Biochemist: A lone tyrosine stands out at this site, on a helix of a bacterial CoA-binding domain-containing protein.

The target sequence is: MSKTLVVGASTNPGRYSNTAIRRLVDNNIETTAFGIRGGTVSGVQIKDNLVDFQNIDTVTLYLSPKNQKEYYQQVVDLKPKRVIFNPGTENPEFYKILENAGIAVEVSCTLVLLATGQY

The starting binder, a nanobody, is: QVQLVESGGGSVQPGGSLRLSCVVSGYTSSIFAIGWFRQVPGKGLEWVSGIFLRSGRTYYADSVKGRFTISQDNAKNTVYLQMNSLKPEDTAMYYCAAHSPGGPPDKPFGYWGKGTQVTVSS

Folding the sequences together gives this model.
Amino acid sequence: MSKTLVVGASTNPGRYSNTAIRRLVDNNIETTAFGIRGGTVSGVQIKDNLVDFQNIDTVTLYLSPKNQKEYYQQVVDLKPKRVIFNPGTENPEFYKILENAGIAVEVSCTLVLLATGQY
Amino acid sequence: QVQLVESGGGSVQPGGSLRLSCVVSGYTSSIFAIGWFRQVPGKGLEWVSGIFLRSGRTYYADSVKGRFTISQDNAKNTVYLQMNSLKPEDTAMYYCAAHSPGGPPDKPFGYWGKGTQVTVSS
């Protein structure tokens, strides 16, 4: 059972992370969300502390590389099987950290993978 | 502003091969993924194969795995679909489509070609 954590979650429907949560839920994927402003999207509560999450298979990132830096160790500590870097989030420094920890790096797009049944 | 033009369709016997081309023009640096879709008579639009252009990661629908290969030639702004071991069931209009993150999030493939016909029959 894959559980997904959306990092950089937003209640703003103009943001890609908002649509990602809605499409993950629509595809019957167990979905969790982390974001600094909180709120709820499609029944998913956006939490503001990464330590609140357990048993995460997939992390999908909607944070710029600059904003990723403070979360490197926390994402590694979640021990996901994979981390998806969506367009605009590509970060070779973080790829190396994740690969050294045995975590798969995917440079792709969660919305494209969901739309094609390849998530 | 982004345009996609397919070519390479045609008629072939079962077991044969065709190579489709998708030439991308316009603001090509904004394109993150190319997908191939097909429309089979009596069915809706079916996704066939895709490629993420920056990573080179490719993926395929189960119905075409092992027979079709997607690839890119960045110098020509072209994505290819090599179709081998063709079956009558592969008969369809084939479209290439592009993902650009500047478009609406609810439509991940926002740019579409006009299509190229593939017909597989004895």

How should I read the comparisons?

Structural biologist: Every structure and every shift in binding is a prediction, not a measurement. Each design is built on and compared with the reference, the best so far. Numbering is sequential along each chain, with no antibody scheme.

Biochemist: What does F52L do in the binder's CDR2?

Structural biologist: It is predicted to bind far worse. F52 lies against target S108, C109, V112 and L113, whereas the leucine design cannot be placed reliably. This largely nonpolar patch probably needs the broad ring to cover it.

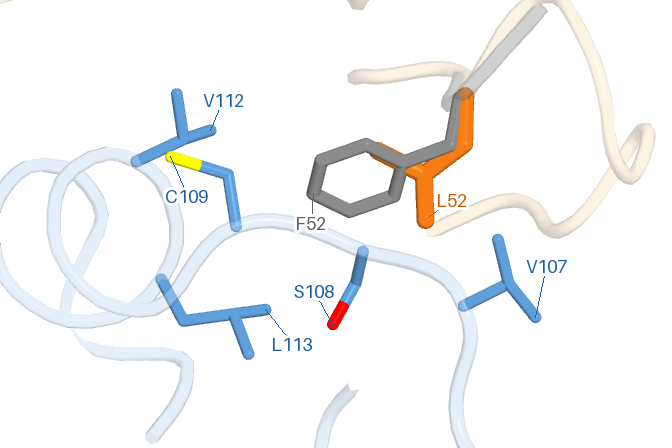
F52L is overlaid on the earlier pose, with the old side chain gray, the new one orange, and target V107, S108, C109, V112 and L113 blue. These views use one predicted model apiece and draw its polar contacts as dashes; only those that persist from model to model count as bonds in the text.

Biochemist: And F32I, in CDR1?

Structural biologist: That is a much poorer predicted binder. F32 rests on target P87, and with isoleucine no dependable pose emerges. A flat aromatic face may suit proline better than a branched chain does.

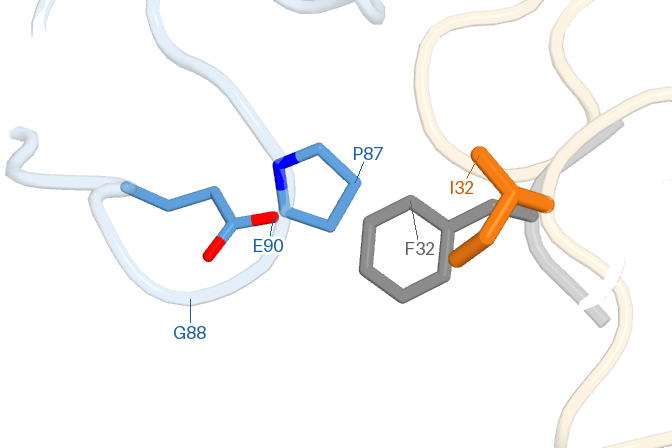
F32I is shown with target P87, G88 and E90.

Biochemist: What about S100R in CDR3?

Structural biologist: Predicted binding is far worse. Serine grazes target Y16, while arginine finds no lasting partner, and binder P105 loses its packing against Y16. The bulky side chain may disturb the loop.

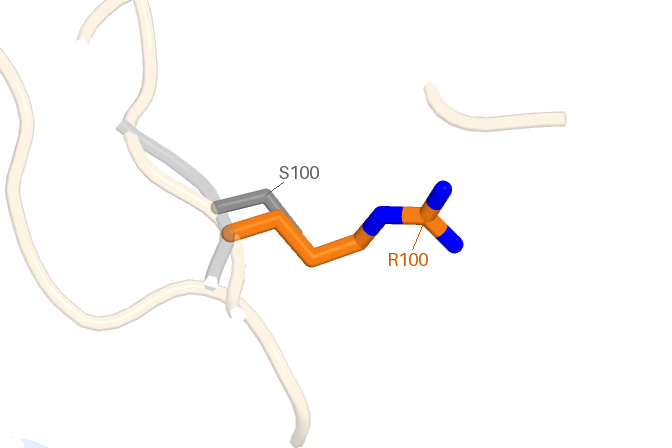
S100R is shown with no target residue near enough to draw.

Biochemist: How does P108L fare, further along CDR3?

Structural biologist: It is predicted to bind about as well, so the reference stays. Proline touches target L111 and V112, leucine only L111. Binder R54 and Y60 gain contacts while H99 and F109 lose some, which may balance out.

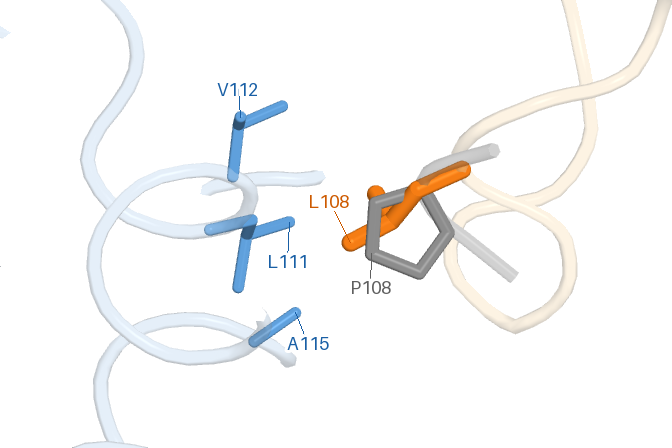
P108L appears beside target L111, V112 and A115.

Biochemist: And P101G in the same loop?

Structural biologist: It is a poorer predicted binder. Glycine keeps the backbone hydrogen bond to target Y16 but gives up proline's packing on P87, a loss that seems to go uncompensated here.

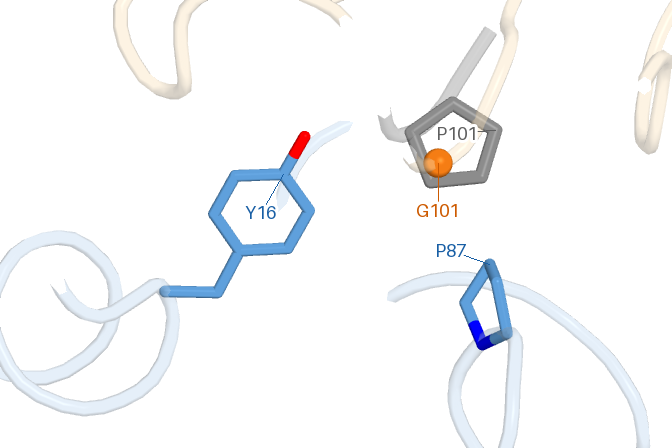
P101G is shown with target Y16 and P87.

Biochemist: What happens with F109A, also in CDR3?

Structural biologist: The design is predicted to bind worse. F109 covers target V112 and T116, and alanine appears too short to reach them. Binder F32 and Y60 pick up contacts, but H99, P101 and P108 each lose some packing.

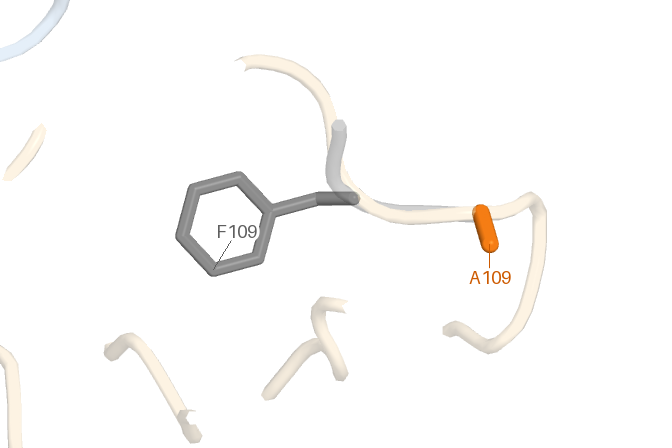
F109A is shown with the old binder overlaid on the new pose and no target residue close enough to draw.

Biochemist: And F109Y?

Structural biologist: Predicted binding is worse here too. Tyrosine still meets target V112 and T116, and binder F32 even adds packing, so the contacts don't explain it. The hydroxyl might be costly to bury.

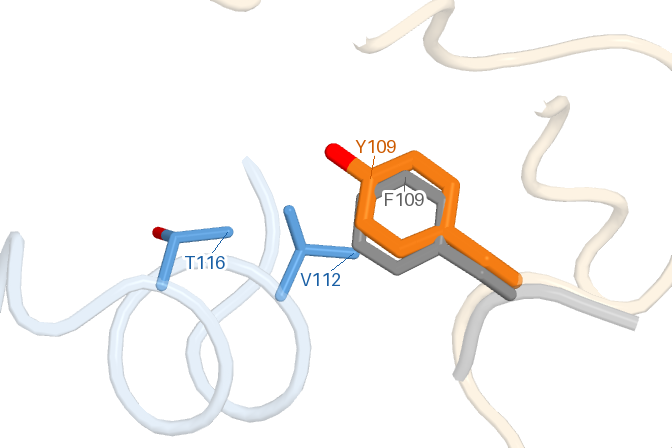
F109Y appears with target V112 and T116.

Biochemist: What about R54N+D106L, spanning CDR2 and CDR3?

Structural biologist: The pair makes a poorer predicted binder. The salt bridge from R54 to target E90 becomes a hydrogen bond. Binder D106 skims target R23, and leucine only brushes T19, R22 and R23. Losing the charge pairing is a plausible cause, but neither change is tested alone.

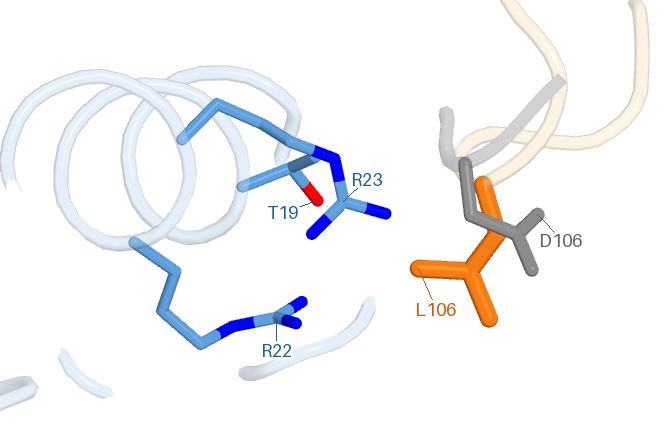
D106L is shown near target T19, R22 and R23.

Biochemist: And R57K+P108R, in those same loops?

Structural biologist: That is predicted to bind far worse. R57 packs and forms a salt bridge with target E106, and P108 sits on L111 and V112; the new design has no trustworthy pose. Lysine may pair less well, or the nonpolar patch may disfavor arginine's charge.

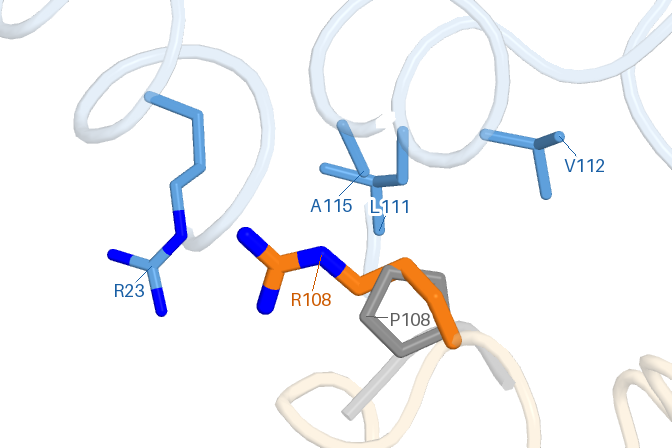
P108R appears with target R23, L111, V112 and A115.

Biochemist: How about Y59H in CDR2?

Structural biologist: It is predicted to bind worse. Tyrosine lies against target T116 and Q118. Histidine trades T116 for L113 and adds a hydrogen bond to Q118, while binder F32 gains packing. Those additions apparently don't replace the larger ring.

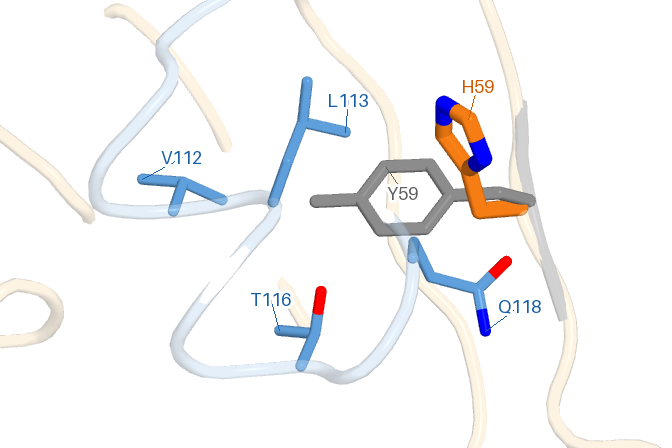
Y59H is shown with target V112, L113, T116 and Q118.

Biochemist: What does F109W do in CDR3?

Structural biologist: It gives a far poorer predicted binder. Where phenylalanine fits against target V112 and T116, tryptophan yields no reliable placement. Taken with alanine and tyrosine, this suggests a space selective for both size and polarity.

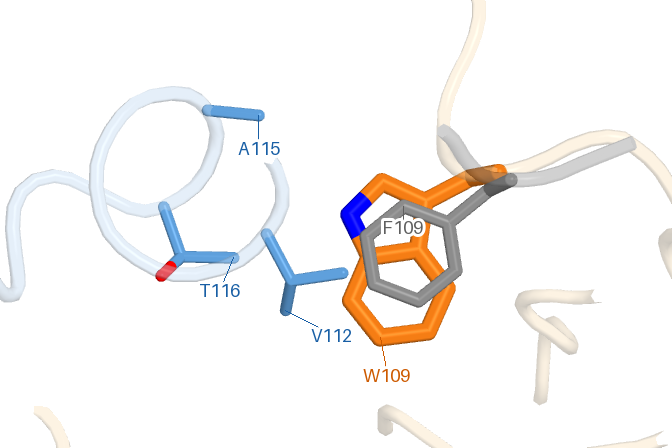
F109W appears beside target V112, A115 and T116.

Biochemist: And S55L in CDR2?

Structural biologist: This is predicted to bind better and becomes the reference. Leucine gives up serine's hydrogen bond to the backbone of target V107 but still packs against that residue. Binder F32 and R54 now touch V107 too, and F32 reaches S108. A nonpolar cluster around the valine probably outweighs the lost bond.

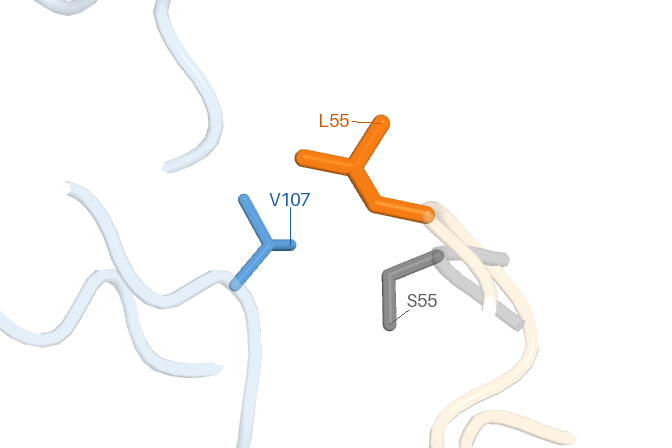
S55L is shown with target V107.

Biochemist: With S55L carried forward, what about Y59R+D106G?

Structural biologist: Predicted binding is much worse. In this reference, Y59 hydrogen-bonds to target E106 and touches L113 and Q118. Arginine keeps Q118, loses L113 and forms a salt bridge with E106, which binder R57 releases, so the arginines may compete. In CDR3, glycine grazes target R23 as aspartate does, and the backbone bond to Y16 shifts from binder G102 to P101. Either change could contribute.

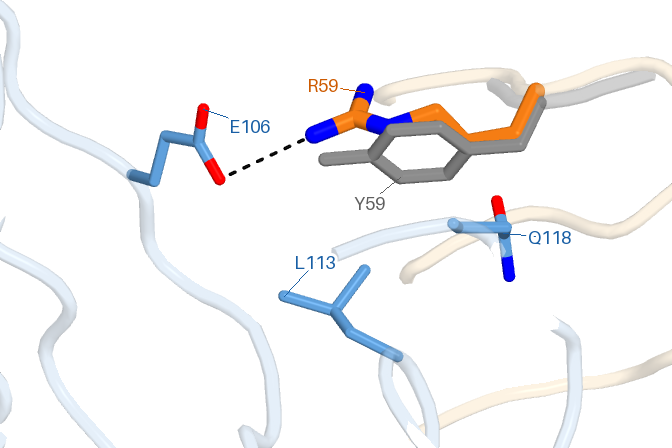
Y59R appears with target E106, L113 and Q118.

Biochemist: What does P108L do on the S55L background?

Structural biologist: It makes a better predicted binder and is kept. Here proline touches only target V112, while leucine spans L111 and V112. Binder P105 gains a backbone hydrogen bond to target R23, although H99 loses target C109 and F109 loses T116. Leucine now adds nonpolar coverage, which may be why a previously neutral change helps.

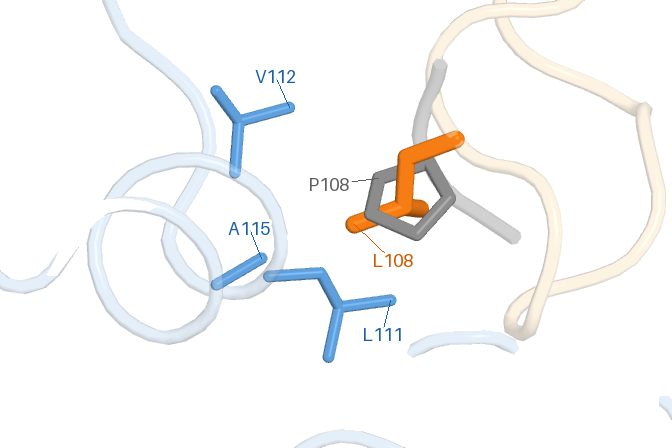
P108L is shown beside target L111, V112 and A115.

Biochemist: And adding P101G+G110E, both in CDR3?

Structural biologist: Together they are predicted to bind better, and both join the reference. Proline's packing on target P87 gives way to glancing contact with Y16 and P87, and binder position 110 has no steady partner before or after. Binder H99 regains target C109, while G102 loses its bond to Y16. These contacts don't readily explain the gain, and although P101G alone hurts the starting design, the different background prevents crediting G110E.

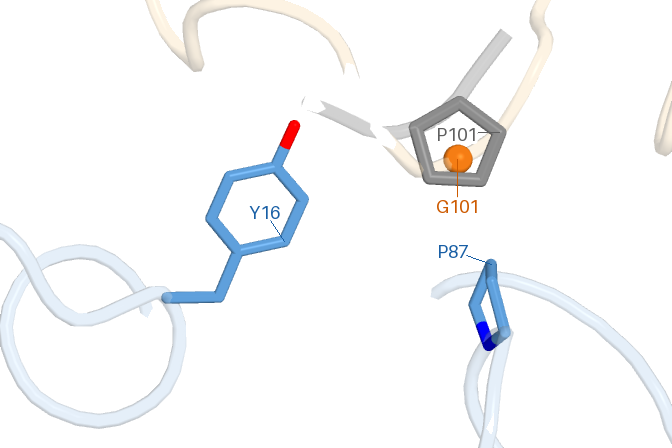
P101G appears with target Y16 and P87.

Biochemist: What about Y59F+G102P, in CDR2 and CDR3?

Structural biologist: That design is predicted to bind worse. Phenylalanine keeps target Q118 but exchanges L113 for V112 and T116. Proline, like glycine, only skims target Y16. Binder G101 gains a backbone bond to Y16, while P105 loses its bond to R23. The missing hydroxyl or a stiffer loop could be responsible.

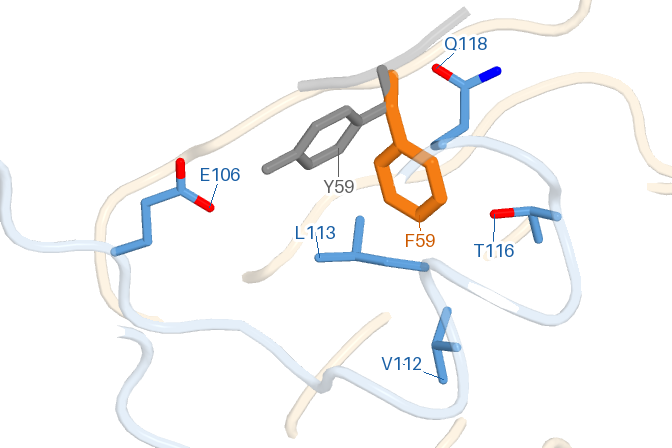
Y59F is shown with target E106, V112, L113, T116 and Q118.

Biochemist: Which design comes out best overall?

Structural biologist: S55L+P101G+P108L+G110E is a far better predicted binder than the start, with a confidently modelled interface.

Its sequence is: QVQLVESGGGSVQPGGSLRLSCVVSGYTSSIFAIGWFRQVPGKGLEWVSGIFLRLGRTYYADSVKGRFTISQDNAKNTVYLQMNSLKPEDTAMYYCAAHSGGGPPDKLFEYWGKGTQVTVSS

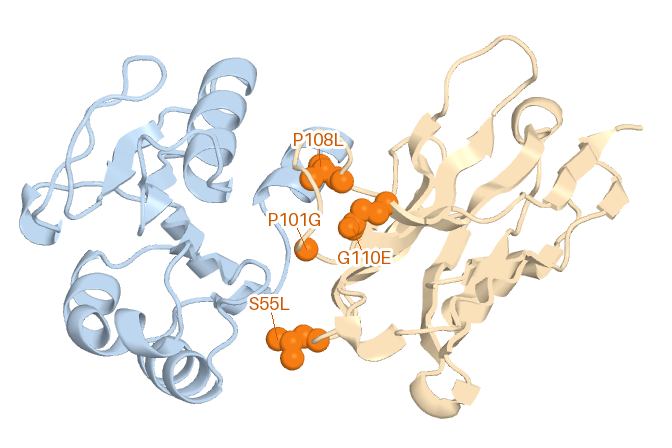
The whole complex shows the target in pale blue and the binder in pale orange, with side chains changed by S55L+P101G+P108L+G110E as orange spheres.

Biochemist: So what does this target want from a binder?

Structural biologist: The predictions favor broad packing across target V107 to L113. That means phenylalanine at binder positions 32, 52 and 109, with F32 also covering target P87, and H99 against target C109 and V112. Leucine at binder 55 suits target V107, and once it is present, leucine at 108 suits L111 and V112.

Around that core, they favor binder R54 and R57 paired with target E90 and E106, and Y59 and framework W47 against target Q118. The CDR3 backbone supplies hydrogen bonds to target Y16 and R23, while binder G101 and E110 are supported only as a pair.

They disfavor swapping the rings at binder 32 and 52 for branched chains, shrinking, enlarging or hydroxylating F109, and placing arginine at 100. Designs that replace R54, R57 or Y59 are also poorer predicted binders, though only Y59H isolates a single change.